# Binding a strand and its flanking loops on ribosomal protein uS17

A phenylalanine stands on a strand of bacterial uS17, a protein of the small ribosomal subunit, with an arginine just before it and an isoleucine two places after. Around this aromatic ring lies a mixed surface of hydrophobic side chains, lysines and accessible backbone.

The target sequence is: MTKRKAKKTELGVVTSDKMPKTIIVKVERRVKHPVFGKFINRFTIYKAHDETEQAQTGDLVEIAETKPYSKTKKFRLIKIVKKYEAIEENTAAAPETAGTPQAAASSQGDVQL

The starting design, a helical minibinder of 85 residues, is: SIEEYRRFWRLYRDELRRLMRERLGMDDDMIDLVMEQVEIDIEIGIEPVETLRMMRGSVVGVDEDDWLEVVEIMAARRDRFRASQ

Backbone model:
Amino acid sequence: MTKRKAKKTELGVVTSDKMPKTIIVKVERRVKHPVFGKFINRFTIYKAHDETEQAQTGDLVEIAETKPYSKTKKFRLIKIVKKYEAIEENTAAAPETAGTPQAAASSQGDVQL
Amino acid sequence: SIEEYRRFWRLYRDELRRLMRERLGMDDDMIDLVMEQVEIDIEIGIEPVETLRMMRGSVVGVDEDDWLEVVEIMAARRDRFRASQ
């Protein structure tokens, strides 16, 4: 009998890398809601070990099931499939908090502002 | 109605976060993902408790019986909220 070395693996996006050697990975799939008939996003949320701290928030990564590191950390990082490009909505580069005046009495005080 | 779901959510989202942190051992980054999903689903007409039921098994490492216990607490809150409307 040939036994395949198949550990459960998942492909997902890193949503947090704030914890030491730990990433939160979101695995998304689109499913049809059984009652409403609408397509909705379903997420499976994994906590995975990143020994070398190579993964960043936004990266597309592959993770694999392993012996538990803790109650909630049962996966480990295998590889980064695609590095995240943090250029589309970089709030640090273009924060425009003063771009539009925050008029506290803008609408109810006068219809024509 | 969507506005009813929004009102329920405003009243009880902080309790849900506490339950997820304290009873389920979830950190805030994991909790934020769940909260976001509930908010998205409200806007397409799905009540928060139903979203939580659908997310059973969606947070790896969280005991599913503990998850369902949290869902039942929130369902009791929803039922009382509806009775008070």

All structures and binding outcomes described here are computed predictions, not measurements.

At the start, the binder's second helix runs from the target's Ser16 and Lys18, past Phe43, to Lys38. The loop after the binder's third helix forms backbone hydrogen bonds with the target's Ile45. Each candidate carries a mutation in the parent, meaning the best binder design so far.

## The second helix and its adjoining loops

The first candidate, Gln37→Asn, is more likely to bind than the starting design, by the model. Gln37, in the second helix, rests against the target's Phe43. Asparagine keeps that contact and, with its amide on a chain one carbon shorter, adds a hydrogen bond to the Phe43 backbone. The binder's Glu36 also comes to lie against Phe43, while its Ser58 gives up a hydrogen bond to that residue's backbone. The shorter amide seems better placed to meet the strand, and this candidate becomes the parent.

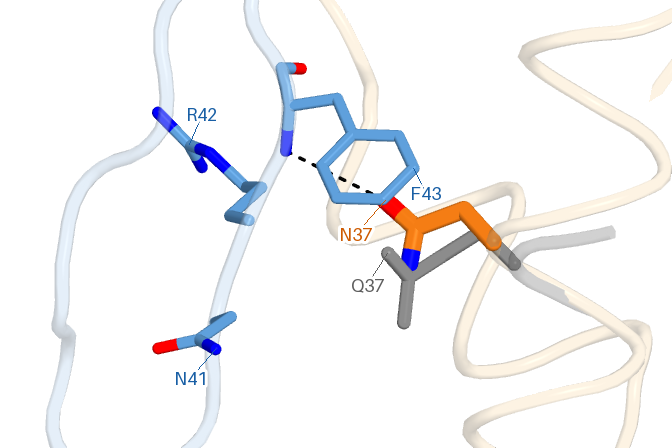
Gln37→Asn is shown beside the target's Asn41, Arg42 and Phe43, with the old side chain gray, the new one orange and target residues blue. Here and below, any dashes link polar atoms that lie close in one sampled model; the text counts only contacts that most of the models share.

Asp27→Arg comes out far behind the parent in the prediction. From the loop before the second helix, Asp27 forms a salt bridge with the target's Lys47. With arginine there, the model finds no reliable placement for the binder. Reversing the charge probably turns an attraction into a repulsion.

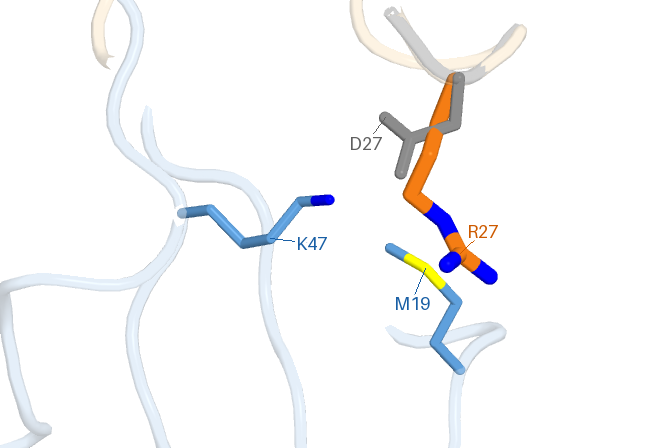
Asp27→Arg is overlaid on the parent's pose, near the target's Met19 and Lys47.

With Leu33→Ile, the design is expected to be a much weaker binder. Leu33 extends from the second helix to the target's Thr15, Lys26 and Ile45, whereas the isoleucine variant has no dependable bound arrangement. The two side chains are equal in size, but isoleucine branches next to the backbone, which may spoil the fit and suit the helix less well.

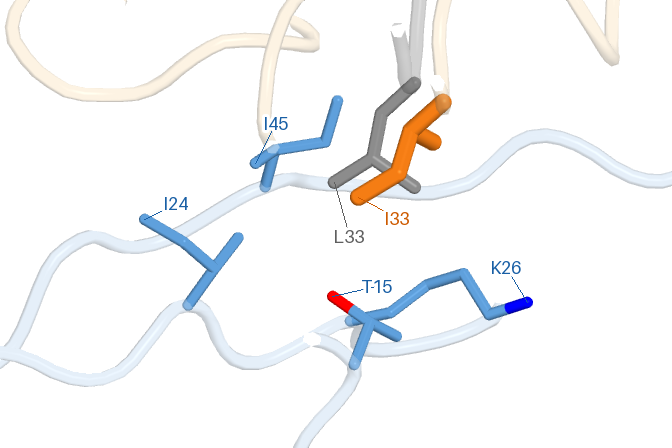
Leu33→Ile appears with the target's Thr15, Ile24, Lys26 and Ile45.

Gly45→Glu makes binding less likely, by the model. In the loop after the second helix, either residue only grazes the target's Phe36. The differences lie elsewhere: the binder's Glu36 and Asn37 lose their packing and backbone hydrogen bond, respectively, with the target's Phe43, and its Glu50 leaves the target's His33. The binder's Val60 gains a contact with the target's Phe75. Replacing a flexible glycine may alter the turn enough to shift the helix.

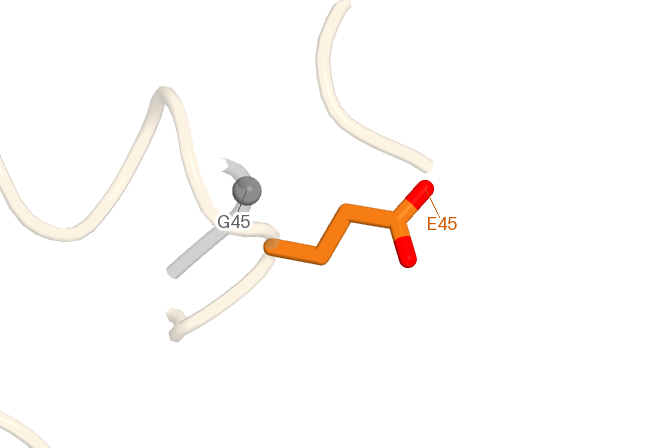
Gly45→Glu is shown with no target residue near enough to draw.

The prediction puts Met30→Lys far behind. Met30, early in the second helix, lies on the target's Ile24 and Ile45, and the lysine variant cannot be placed with confidence. Lysine is similarly long and flexible, but it would bring a charge onto a hydrophobic patch close to the target's Lys47, which is presumably costly.

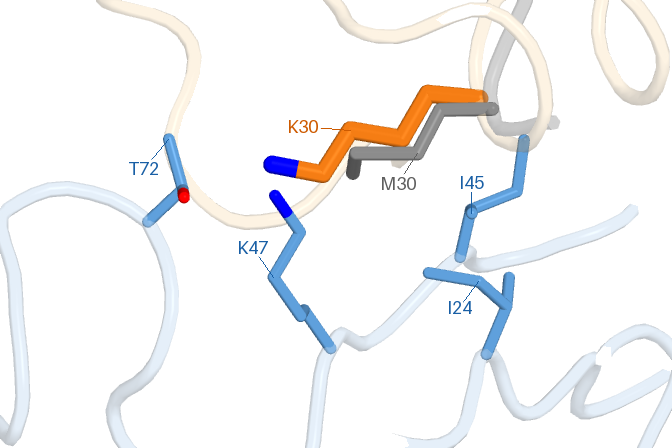
Met30→Lys is superimposed on the parent's pose, among the target's Ile24, Ile45, Lys47 and Thr72.

## Around the target's Ile45 and Lys18, and away from the interface

Ser58→Glu is much less likely to bind, according to the model. In the parent, this loop serine hydrogen-bonds to the target's Arg42 while its backbone pairs with that of the target's Ile45. Glutamate could in principle pair with the arginine, yet no trustworthy complex emerges. A longer side chain may not fit where the two backbones come so close.

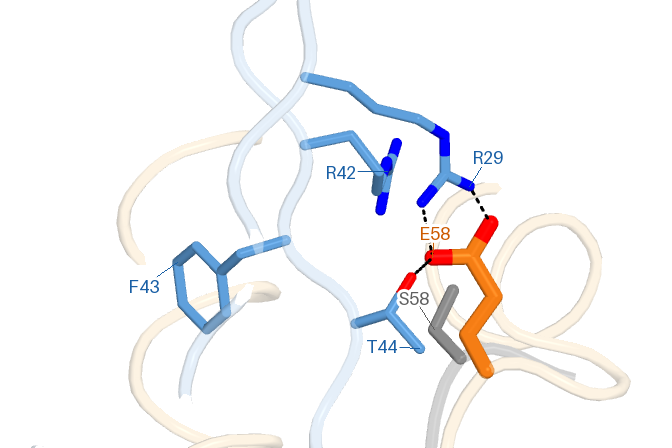
Ser58→Glu is drawn with the target's Arg29, Arg42, Phe43 and Thr44.

A much weaker binder is expected from Asp29→Asn. Near the start of the second helix, Asp29 sits against the target's Ser16 and Lys18, with a hydrogen bond to the first and a salt bridge to the second. Asparagine leaves the binding mode uncertain. Since it preserves size and can still form hydrogen bonds, the missing negative charge is the likeliest cause.

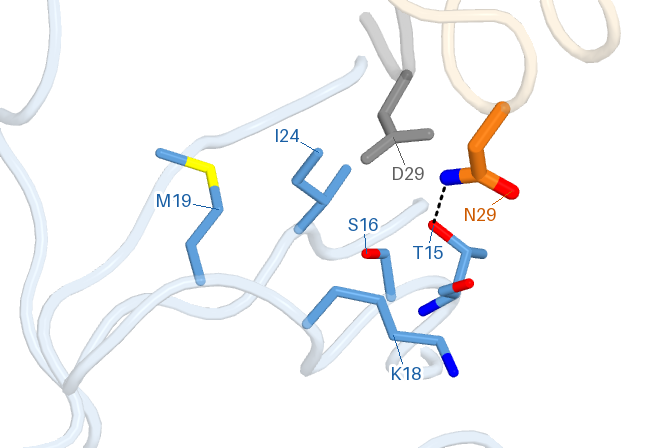
Asp29→Asn is seen near the target's Ser16, Lys18 and Met19.

Leu33→Tyr falls far behind in the prediction. Leucine's contacts with the target's Thr15, Lys26 and Ile45 give way to a poorly defined complex. Tyrosine may be too bulky, or its hydroxyl too polar, for this space. Together with the isoleucine result, this suggests a site that selects for leucine's particular shape.

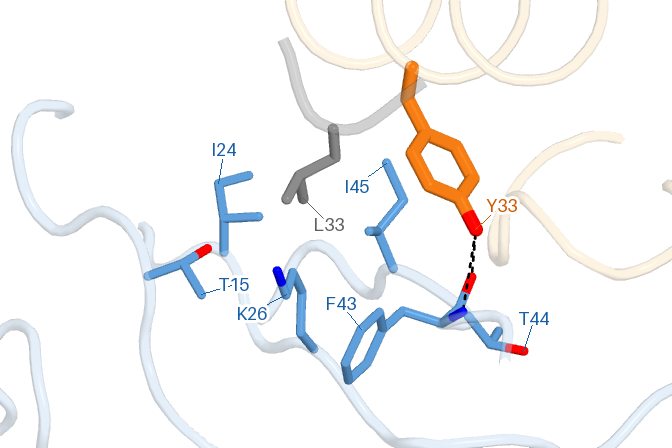
Leu33→Tyr is shown among target residues including Thr15, Lys26, Phe43 and Ile45.

Asp66→Glu comes out about level with the parent in the prediction and is not kept. Neither acid makes lasting contact with the target from this position in the fourth helix, so an added carbon has little to affect. The binder's Glu50 loses its contact with the target's His33, apparently at little cost.

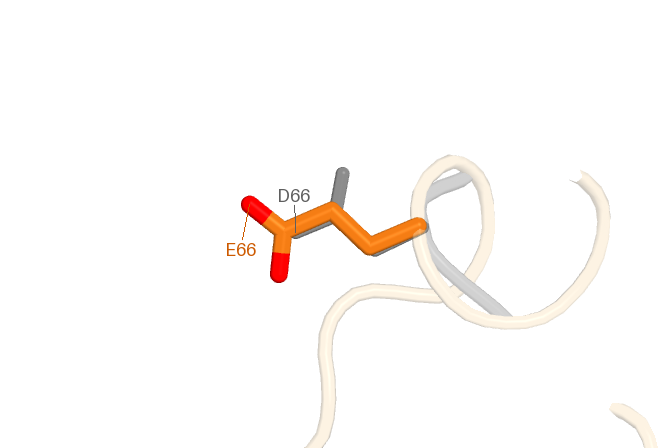
Asp66→Glu appears without target residues, none being within drawing range.

By the model, Asp29→Gln is far less likely to bind. Where aspartate engages the target's Ser16 and Lys18, glutamine yields no convincing bound structure. Both neutral amides fare badly despite their different lengths, which strengthens the inference that the charge facing Lys18 matters.

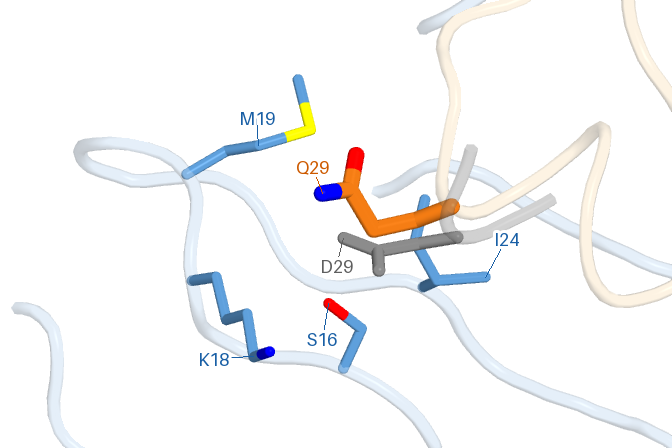
Asp29→Gln is pictured with the target's Ser16, Lys18, Met19 and Ile24.

## Along the target strand from Asn41 to Tyr46

Met55→Asp is expected to bind more weakly than the parent. Met55, in the third helix, only brushes the target's Phe43 and Ile45, while aspartate forms a salt bridge with the target's Arg42. However, the binder's Glu36 comes away from Phe43, and its Asn37 loses the hydrogen bond to that residue's backbone. The new ion pair appears not to repay this disturbance of the second helix's contacts.

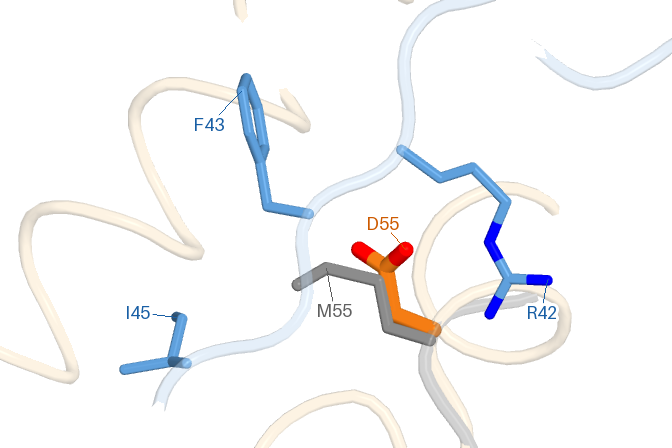
Met55→Asp is shown next to the target's Arg42, Phe43 and Ile45.

Ile40→Met comes out far ahead in the prediction. Ile40, in the second helix, contacts the target's Phe43, and methionine retains that contact while also reaching the target's Asn41. Its longer, unbranched chain probably moulds more closely to the strand, and methionine generally suits a helix well. The contact between the binder's Glu50 and the target's His33 disappears, again suggesting that it is dispensable. This candidate, carrying both Asn37 and Met40, becomes the parent.

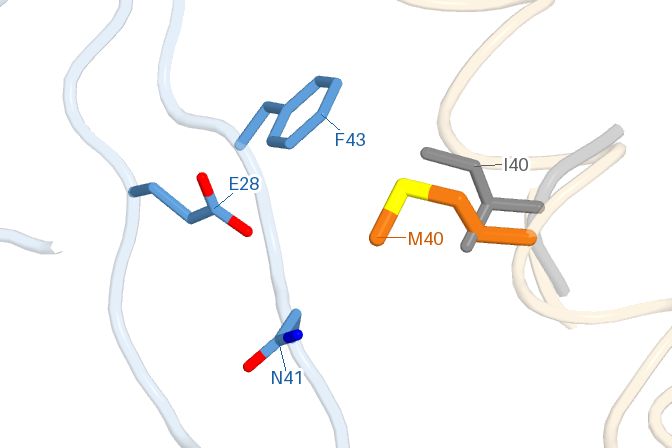
Ile40→Met is drawn with the target's Glu28, Asn41 and Phe43.

The model makes Val59→Gln much less likely to bind than this new parent. Val59 has only a glancing contact with the target's Ile45, yet glutamine leaves the binder without a well-defined position. Direct contacts do not explain the result. One possibility is that valine, which favors extended backbones, helps align the binder's Ser58 and Val60 with the strand.

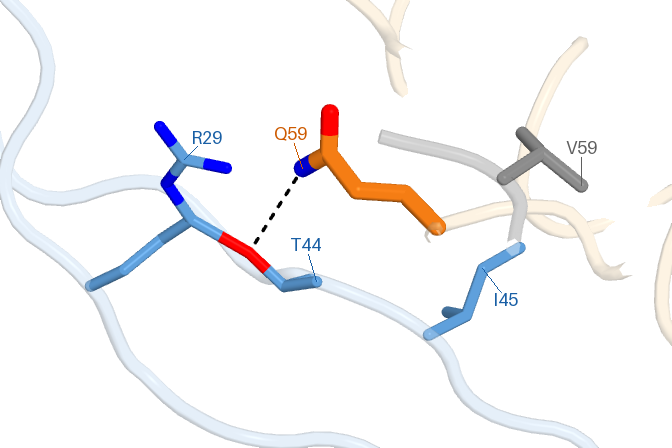
Val59→Gln appears beside the target's Arg29, Thr44 and Ile45.

For Met55→Phe, the expectation is a much weaker binder. Methionine lightly touches the target's Arg42 and Phe43 in this parent, and the new ring is just as marginal against Phe43 and Ile45. The binder's Met54 gains packing on Arg42, but its Leu33, Glu36 and Asn37 lose theirs on the target's Lys26, Phe43 and Arg42, respectively. The rigid ring may displace the second helix while adding little of its own.

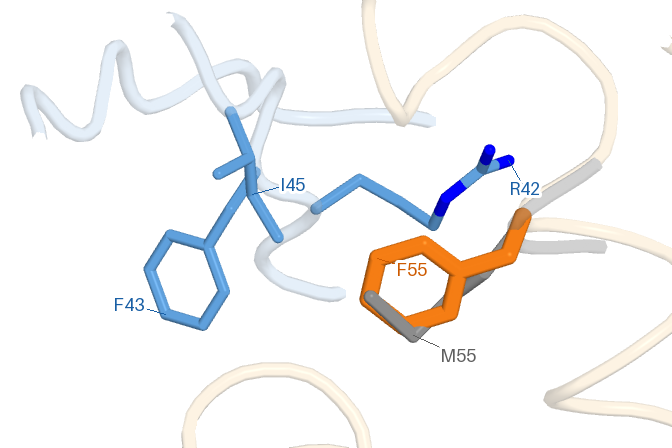
Met55→Phe is seen with the target's Arg42, Phe43 and Ile45.

Asp41→Trp lands far behind the parent in the prediction. Asp41, in the second helix, makes a salt bridge with the target's Arg42, and the model cannot settle on a complex for the tryptophan variant. Lost charge and added bulk are both plausible causes, and this mutation cannot separate them.

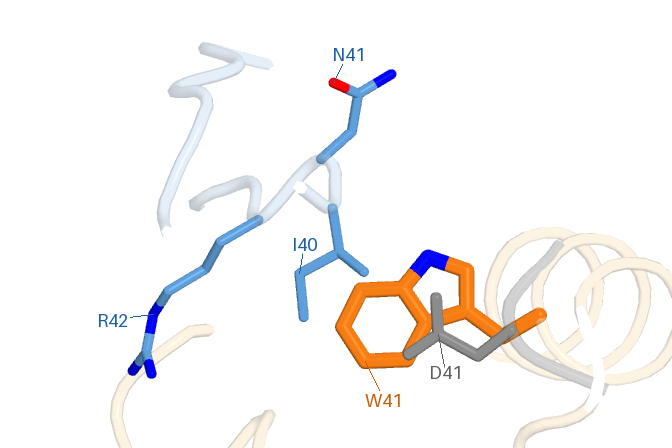
Asp41→Trp is shown alongside the target's Ile40, Asn41 and Arg42.

Binding is much less likely with Val60→Tyr, by the model. In the loop after the third helix, Val60 pairs its backbone with the target's Ile45 and sets its side chain against the target's Tyr46. No credible arrangement is found with tyrosine, whose large ring may keep the two backbones from meeting.

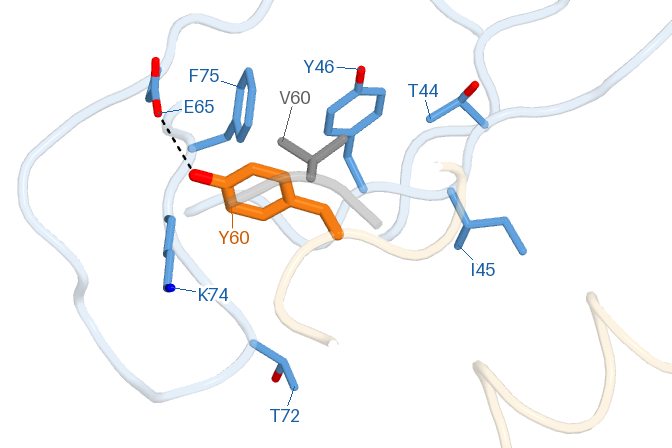
Val60→Tyr is pictured among target residues including Ile45, Tyr46 and Phe75.

Met55→Leu is predicted to be a far weaker binder. Like methionine, leucine only skims the target's Arg42 and Phe43. The binder's Met54 gains contact with Arg42, but its Asn37 loses both a hydrogen bond and packing there, and its Glu36 leaves Phe43. Aspartate, phenylalanine and leucine at position 55 all disturb the contacts of Glu36 and Asn37, so Met55 may act indirectly, by supporting the second helix.

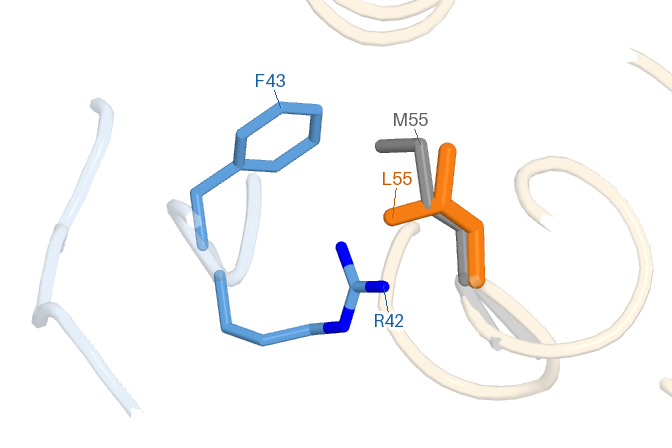
Met55→Leu is drawn near the target's Arg42 and Phe43.

## The interface as a whole

The best design is Gln37→Asn + Ile40→Met, which comes out far ahead of the starting design in the prediction and has a confidently modelled interface.

Its sequence is: SIEEYRRFWRLYRDELRRLMRERLGMDDDMIDLVMENVEMDIEIGIEPVETLRMMRGSVVGVDEDDWLEVVEIMAARRDRFRASQ

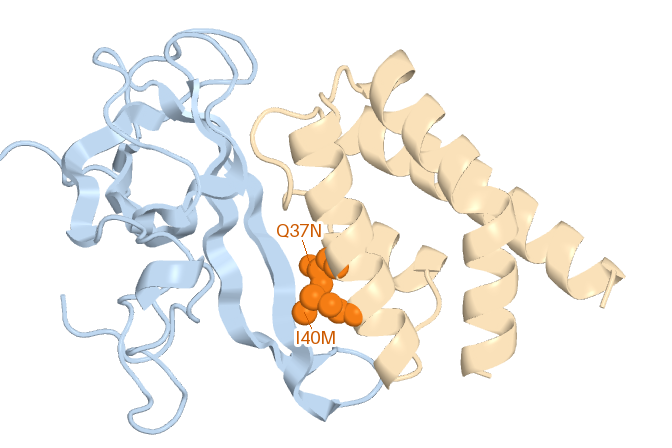
The whole complex is shown with the target pale blue, the binder pale orange and the side chains from Gln37→Asn + Ile40→Met as orange spheres.

The predictions favor a binder that fits closely along the target's Asn41, Arg42 and Phe43. A short amide at binder position 37 hydrogen-bonds to Arg42 and to the backbone on either side of it. A flexible methionine at 40 covers Asn41 and Phe43, and an aspartate at 41 pairs with the arginine.

Toward the start of that helix, they favor acids at binder positions 27 and 29, facing the target's Lys47 and Lys18, with methionine at 30 and leucine at 33 on the patch around the target's Ile45. In the binder loop that pairs with the strand, compact side chains are preferred: serine at 58 and valines at 59 and 60. The binder's Ile44, Ile46 and Met54 add hydrophobic contacts around the target's His33, Phe36 and Ile40, though no candidate tests them.

By the model, the changes to avoid are neutralizing or reversing those acids, putting a charge on the hydrophobic patch, reshaping the binder's Leu33 and enlarging the side chains of the pairing loop. The predictions also favor keeping the binder's Gly45 and Met55, which scarcely meet the target but appear to position the residues that do.